Client: The target is acylphosphatase, with this sequence: MAAARRIGGGIAKELISVDFEVFGRVQGVFFRKYTKKKATELNLVGWVKNTDMNTVVGQVQGEKSNISTMKQWLKHTGSKRSHIDRCEFKNENKITSLTFASFDIVK

The starting minibinder is: SEDDYADAFFDILWKLRNDEDLETVLRRFSARTIRRYMRAYLRYVRENGGDDGDDDDDENARLLRRIERYLNR

Predicted complex (target, then binder):
Amino acid sequence: MAAARRIGGGIAKELISVDFEVFGRVQGVFFRKYTKKKATELNLVGWVKNTDMNTVVGQVQGEKSNISTMKQWLKHTGSKRSHIDRCEFKNENKITSLTFASFDIVK
Amino acid sequence: SEDDYADAFFDILWKLRNDEDLETVLRRFSARTIRRYMRAYLRYVRENGGDDGDDDDDENARLLRRIERYLNR
């Protein structure tokens, strides 16, 4: 059991990229602000914006376990004043390197 | 509570963002109630507003001005 214990190695083991779209009362409720805050807290990068169809869309990239946490937040939590009806995820895949430097709100 | 009042105003704004008729949405409330909800909303926005592209503050600000005109008619 403890014969060969490795203390956290300090490198990301697996990077994931995933696109998302969030439906519900998700515009005008600071959803993008808190998406950026949560993604940054989880060391994730990407972008988020409002659509003309009253939804919020974006892309998030980072370590697999943090992506899983972010997906749960997007599905079930959101900003305090949001009411999430559902969240769709697309184009989820492994990546070898991050393609953004930070997580940003875009127009 | 203040949270409930702010949430009620976010619901009003959301209905208007989704093109529901303003008089239809607002006539179910007294002017006093709308002002109470609006006050709680404005306090929440002041405490939680960011400067870097907060969620559609421009659209909510436009809708707020329409609601104010309704209240002052």

Consultant: All structures and outcomes here are computed predictions, and none has been verified by experiment.

Client: What does p.Asp52Glu do in the binder's loop?

Consultant: It scores about level with the starting design, which remains the template. Neither aspartate nor the longer glutamate keeps a stable contact with the target, and the charge is the same.

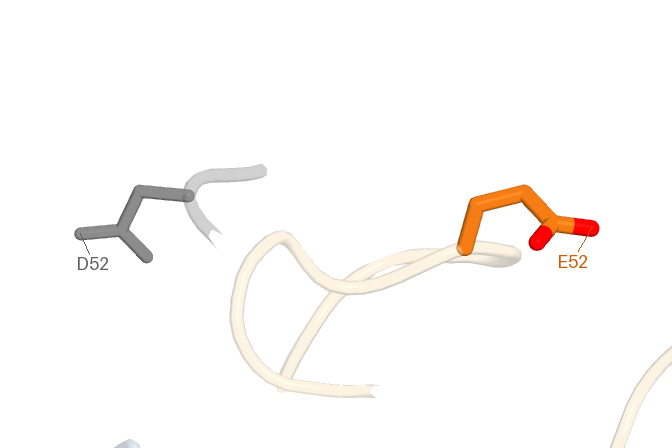
The p.Asp52Glu site, with the old side chain gray and the new one orange; target residues, blue in close-ups, are too distant to be drawn. Here and below, any dashes link polar atoms that lie close in one sampled model; a bond that most other predictions lack is treated as absent in the text.

Client: And p.Asp55Ile + p.Asp56Thr, further along that loop?

Consultant: That is a large predicted loss. Binder Asp55 forms a salt bridge with target Arg32, whereas isoleucine lies against target Phe30, Lys33 and Ile105. Binder Asp56 hydrogen-bonds to target Asn50, while threonine finds no lasting partner. Nonpolar contact seems a poor substitute for these polar links, though the replacements cannot be judged separately.

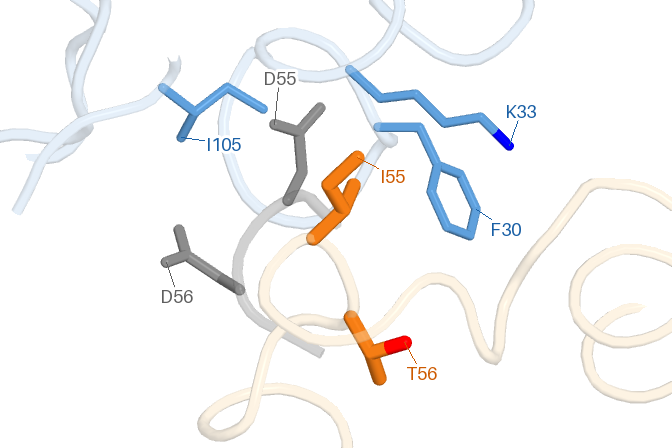
The p.Asp55Ile + p.Asp56Thr replacements with target Phe30, Lys33 and Ile105.

Client: How does p.Arg17Lys fare in helix 1?

Consultant: It scores below the template. Like arginine, lysine is positive, rests against target Gln27 and hydrogen-bonds to it. Elsewhere, binder Asn48 loses its hydrogen bond to target Tyr34, but the local contacts do not explain the decline.

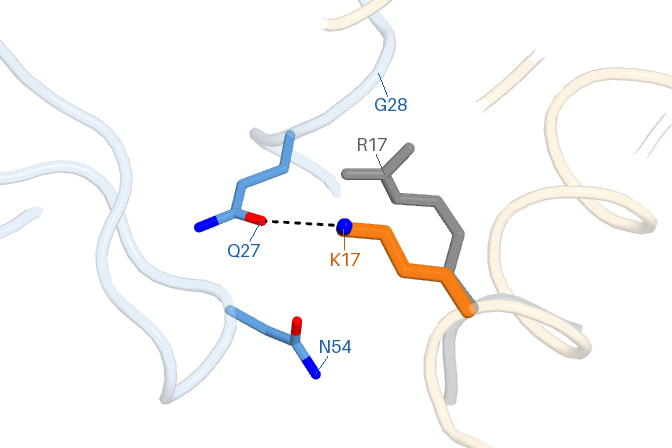
The p.Arg17Lys replacement beside target Gln27, Gly28 and Asn54.

Client: What about p.Arg17His + p.Asn60Met?

Consultant: The prediction is essentially unchanged, so the template stays. Histidine gives up arginine's packing but hydrogen-bonds to target Gln27 and Asn54. In helix 4, methionine rests on target Gly28, where asparagine hydrogen-bonds to the backbone. The bond from binder Asn48 to target Tyr34 disappears here too, so its loss is unlikely to explain the lysine result alone.

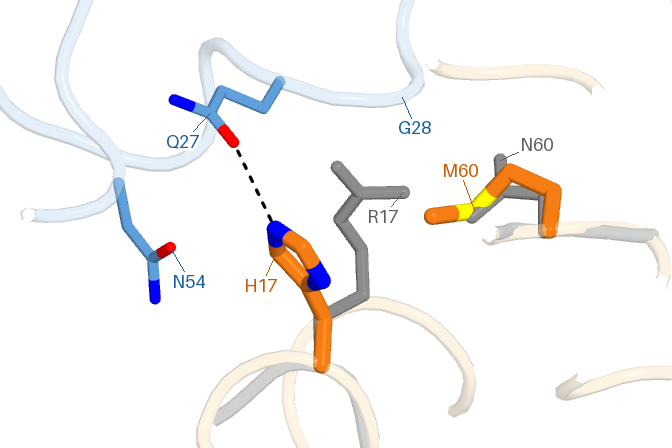
The p.Arg17His + p.Asn60Met replacements with target Gln27, Gly28 and Asn54.

Client: Near the start of helix 1, what comes of p.Asp3His?

Consultant: It is computed to be neutral. Binder Asp3 makes salt bridges with target Lys80 and Arg81, plus a backbone hydrogen bond to the latter, and histidine keeps none of them. Binder Asp55 gains contact with target Lys107, while binder Asn48 again releases target Tyr34. Even attractive-looking salt bridges can apparently be dispensable.

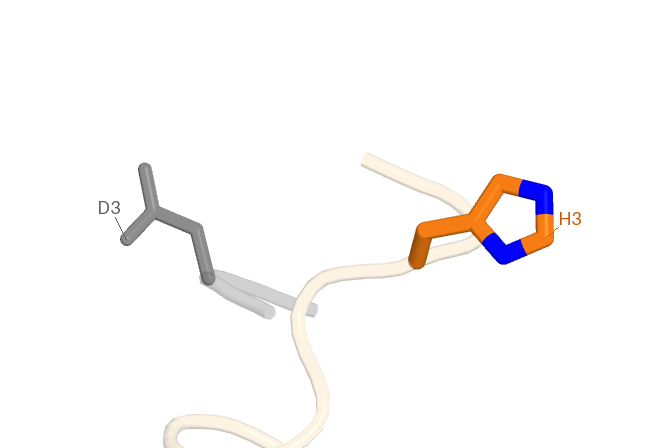
The p.Asp3His site, with no target residue near enough to draw.

Client: And p.Tyr44Phe in helix 3?

Consultant: This variant scores much like the template. Both rings sit against target Phe30 and Arg81, and phenylalanine also reaches target Lys80. The tyrosine hydroxyl seems to contribute little.

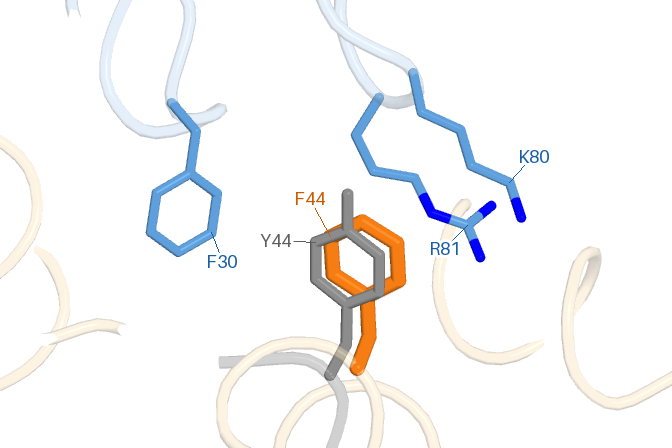
The p.Tyr44Phe replacement among target Phe30, Lys80 and Arg81.

Client: What happens with p.Asp7Thr + p.Asp57Tyr?

Consultant: It is expected to be a much weaker binder. In helix 1, Asp7 holds target Arg25 through a salt bridge and a backbone hydrogen bond; threonine instead hydrogen-bonds to target Arg81. Loop position 57 only grazes target Phe30 with either residue. That phenylalanine also leaves binder Tyr44 for binder Phe10 and Asp56. Losing the charge pair with Arg25 is a plausible cause, but it is not isolated.

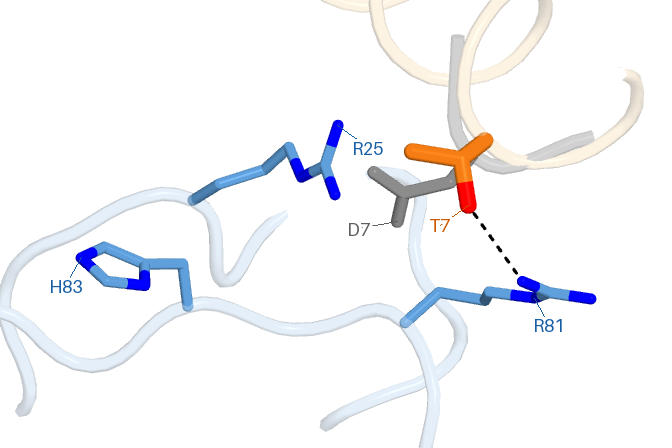
The p.Asp7Thr replacement with target Arg25, Arg81 and His83.

Client: What is the result of p.Trp14His in helix 1?

Consultant: A predicted gain, and this variant becomes the template. Tryptophan and histidine both lie against target Arg25, so the contacts offer no clear explanation. Perhaps a smaller, more polar ring better suits the surroundings of that charged side chain.

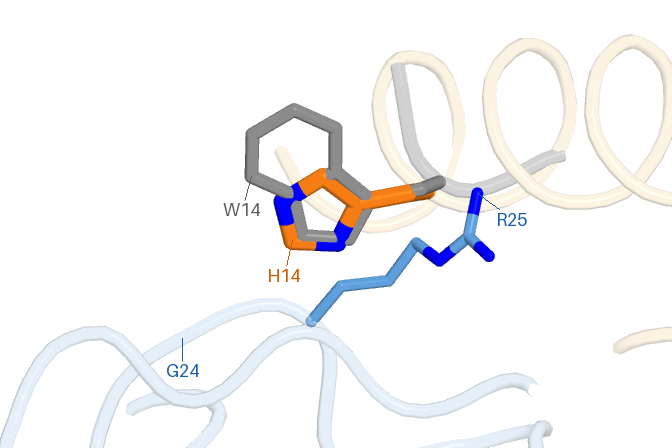
The p.Trp14His replacement beside target Gly24 and Arg25.

Client: With His14 in the binder, how does p.Ala6Tyr + p.Tyr44Val do?

Consultant: It scores far below the template. Beforehand, binder Ala6 just brushes target Arg81, and binder Tyr44 leans on target Phe30 and Arg81. The variant cannot be placed reliably on the target, so its contacts are unknown. Added bulk at 6 or a short, branched side chain at 44 could each be responsible.

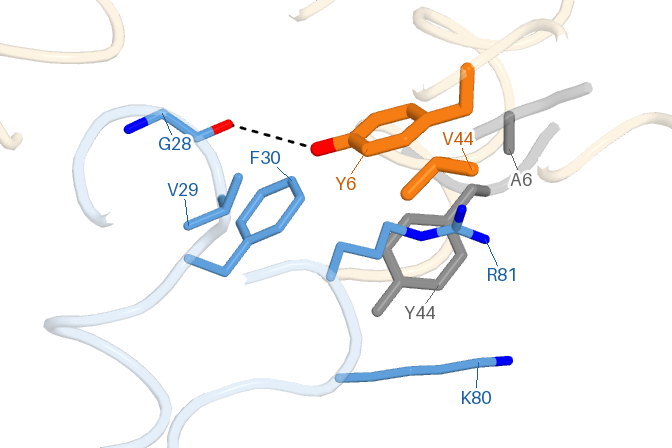
The p.Ala6Tyr + p.Tyr44Val replacements with target Gly28, Val29, Phe30, Lys80 and Arg81.

Client: And p.His14Gln + p.Asp56Tyr?

Consultant: The pair is computed to be unfavorable. Glutamine still rests on target Arg25, and tyrosine only skims target Arg32, as Asp56 does in this template. Binder Asn48 gains contact with target Phe30, while binder Asp7 loses a salt bridge that it makes to target Arg81 in the template. Neither replacement can be singled out.

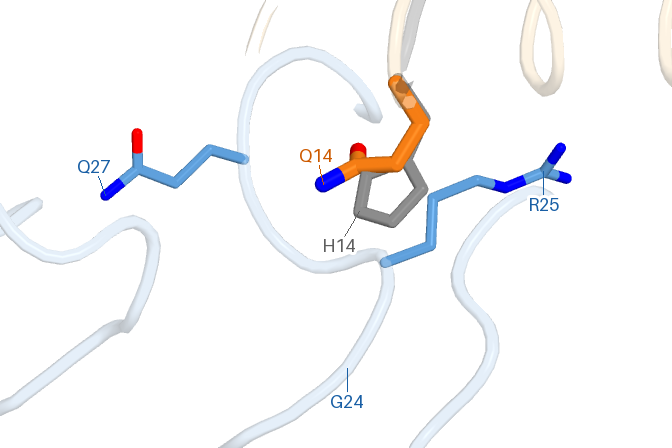
The p.His14Gln replacement with target Gly24, Arg25 and Gln27.

Client: What does p.Arg17Trp give?

Consultant: A large predicted loss. Tryptophan covers target Gln27 and Gly28 but lacks arginine's charge and its hydrogen bond to Gln27. Other contacts shift too: binder Asp56 bonds to the backbone of target Val29 and Phe30, and Phe30 meets binder Phe10 in place of Tyr44. The bulky ring may alter how the binder sits.

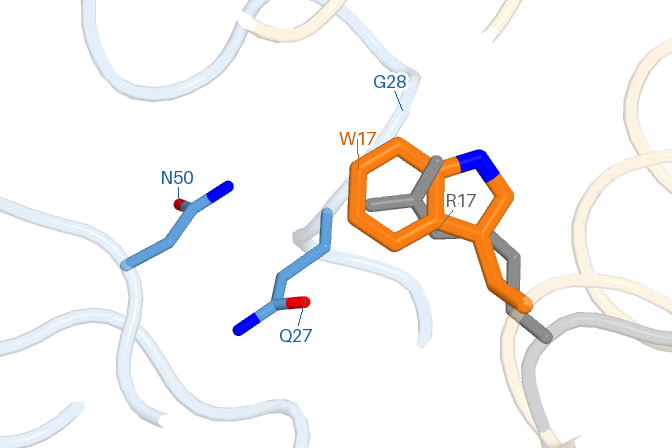
The p.Arg17Trp replacement near target Gln27, Gly28 and Asn50.

Client: How about p.Asn18Met + p.Val45Arg, in helices 1 and 3?

Consultant: There is no appreciable predicted change. Methionine trades asparagine's hydrogen bond to target Asn54 for simple packing. Arginine lies on target Phe30 as valine does, probably using the nonpolar stretch of its side chain. Neither is carried forward.

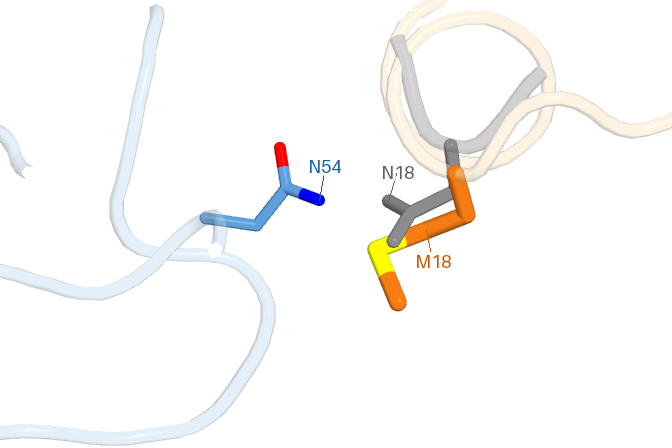
The p.Asn18Met replacement beside target Asn54.

Client: And p.Asp56Ala on its own?

Consultant: It scores on a par with the template. Aspartate has only a glancing contact with target Arg32; alanine settles against target Gly28, and binder Asp55 picks up a hydrogen bond to target Asn50. This hints that Asp55 matters more in the earlier double loop replacement, although that comparison uses a different template.

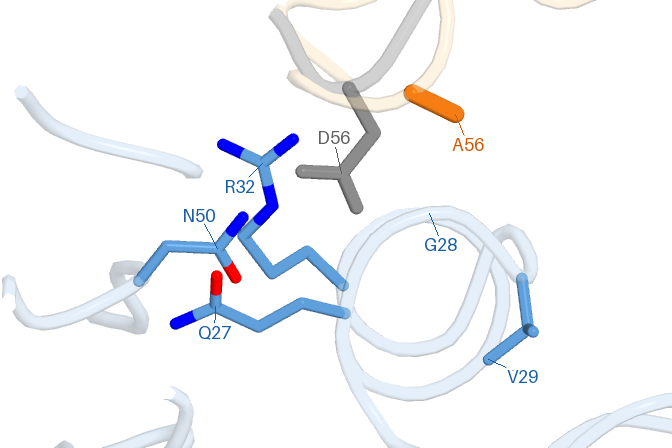
The p.Asp56Ala replacement with target Gln27, Gly28, Val29, Arg32 and Asn50.

Client: What about p.Arg17Tyr?

Consultant: This is expected to be a far weaker binder. Like tryptophan, tyrosine lies over target Gln27 and Gly28 without arginine's hydrogen bond. Again binder Asp56 bonds to the backbone of target Val29 and Phe30, and binder Tyr44 leaves Phe30, which now touches binder Asp54. Large aromatic rings seem to fit poorly here, while the smaller histidine is tolerated, at least alongside binder Met60.

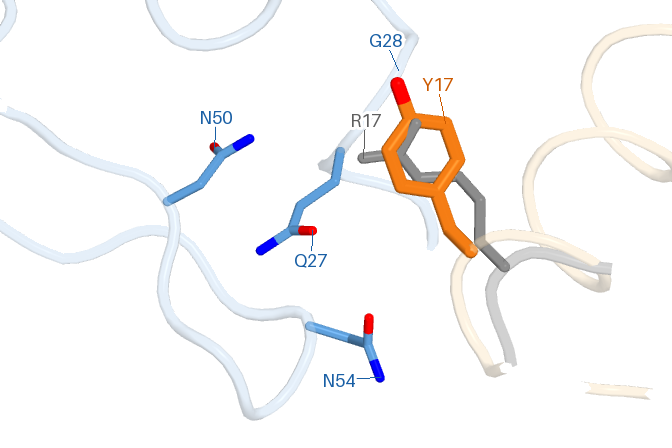
The p.Arg17Tyr replacement near target Gln27, Gly28, Asn50 and Asn54.

Client: How does p.Asp3Ser compare?

Consultant: It comes out about even. Serine gives up the salt bridges to target Lys80 and Arg81, but keeps the backbone hydrogen bond to Arg81 and adds another hydrogen bond to it. As with histidine, the position appears not to need a negative charge.

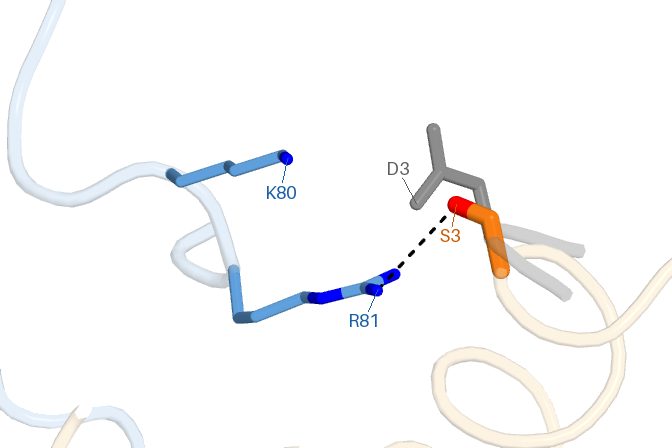
The p.Asp3Ser replacement with target Lys80 and Arg81.

Client: And p.Ala6Val, a turn along helix 1?

Consultant: Neither a gain nor a loss is predicted, and the template stands. Valine presses against target Arg81, which alanine hardly reaches, so extra contact need not bring a benefit.

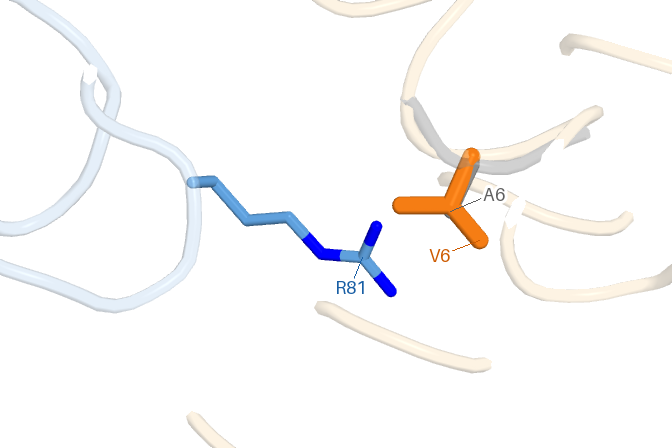
The p.Ala6Val replacement beside target Arg81.

Client: What comes of p.Phe10Tyr + p.Tyr44Asp?

Consultant: It scores above the template and takes its place. In helix 1, Tyr10 keeps phenylalanine's contacts with target Val29 and Arg81 and adds target Arg25. Binder Asp44 gives up target Phe30 but stays against Arg81, now with a salt bridge, while binder Asp7 loses its own bridge to that arginine. Binder Asp55 gains packing and a hydrogen bond at Phe30, and binder Gly49 makes a backbone hydrogen bond to target Lys33.

An acid plausibly suits this basic patch, but the credit belongs to the pair. Contact between binder position 44 and target Phe30, absent in several unfavorable variants, is evidently not essential here.

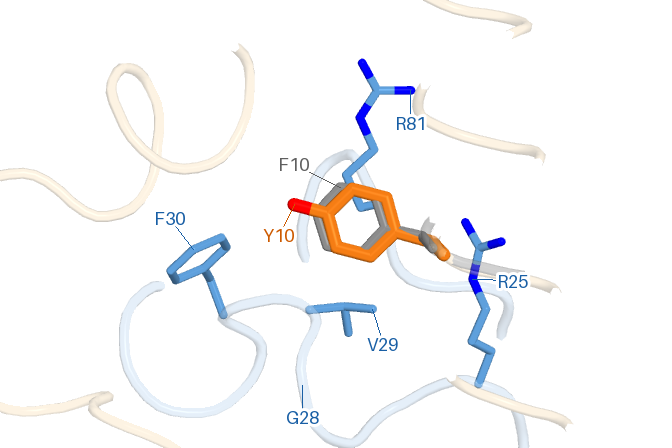
The p.Phe10Tyr replacement among target Arg25, Gly28, Val29, Phe30 and Arg81.

Client: And p.Asp11Glu + p.Asn60Arg on that template?

Consultant: The variant is computed to be about equivalent and is not kept. Glutamate preserves the salt bridge from helix 1 to target Arg25. Arginine loses asparagine's hydrogen bond to the backbone of target Gly28 and scarcely meets target Phe30. Binder Asp7 regains its bridge to target Arg81, while binder Tyr10 leaves Arg25 and binder Arg17 and Asp55 lose their hydrogen bonds to target Gln27 and Phe30, respectively. The Gln27 bond alone therefore probably does not explain the sensitivity of position 17.

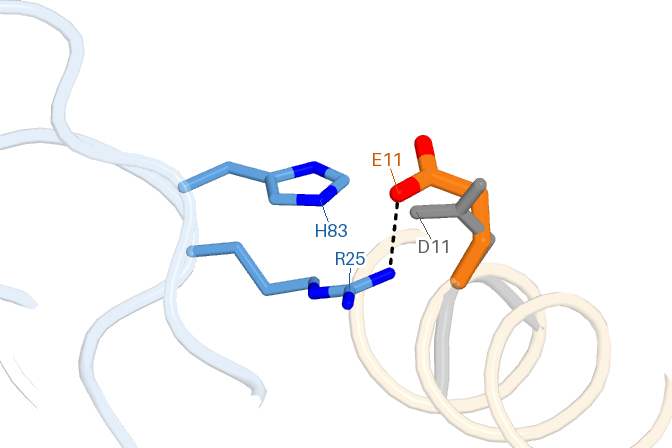
The p.Asp11Glu replacement with target Arg25 and His83.

Client: Which design is best overall?

Consultant: The one carrying p.Phe10Tyr + p.Trp14His + p.Tyr44Asp. It is expected to be a stronger binder than the starting design, and its interface is predicted with confidence. Its sequence is: SEDDYADAFYDILHKLRNDEDLETVLRRFSARTIRRYMRAYLRDVRENGGDDGDDDDDENARLLRRIERYLNR

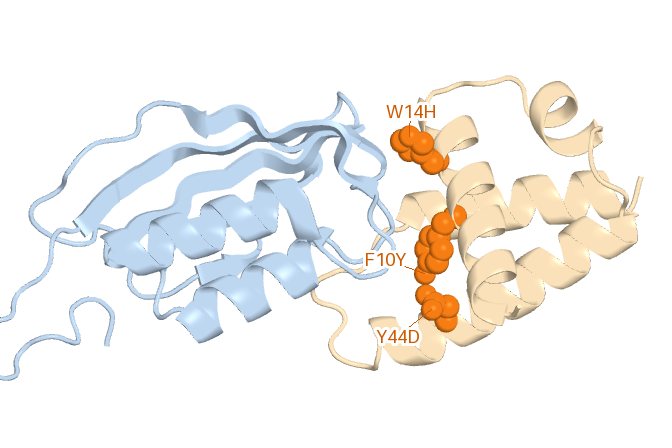
The whole final complex, with the target pale blue, the binder pale orange and the side chains that differ from the start as orange spheres.

Client: So what does this target want from a binder?

Consultant: The predictions favor acidic side chains facing its arginines: binder Asp7 and an acid at 11 for target Arg25, binder Asp55 for target Arg32, and binder Asp44 for target Arg81. Asp44 is supported only together with binder Tyr10, whose ring touches target Arg25, Val29 and Arg81. They also favor histidine over tryptophan at binder position 14, against target Arg25, and arginine at 17, against target Gln27. Binder positions 3, 52 and 56 tolerate the single replacements tried, as 18, 45 and 60 tolerate theirs within pairs.

The clearest thing to avoid is a large aromatic ring at binder position 17, where even lysine is a predicted loss. With less certainty, because the evidence comes from pairs, the predictions also argue against removing the acids at 7 or 55, and against combining tyrosine at 6 with valine at 44.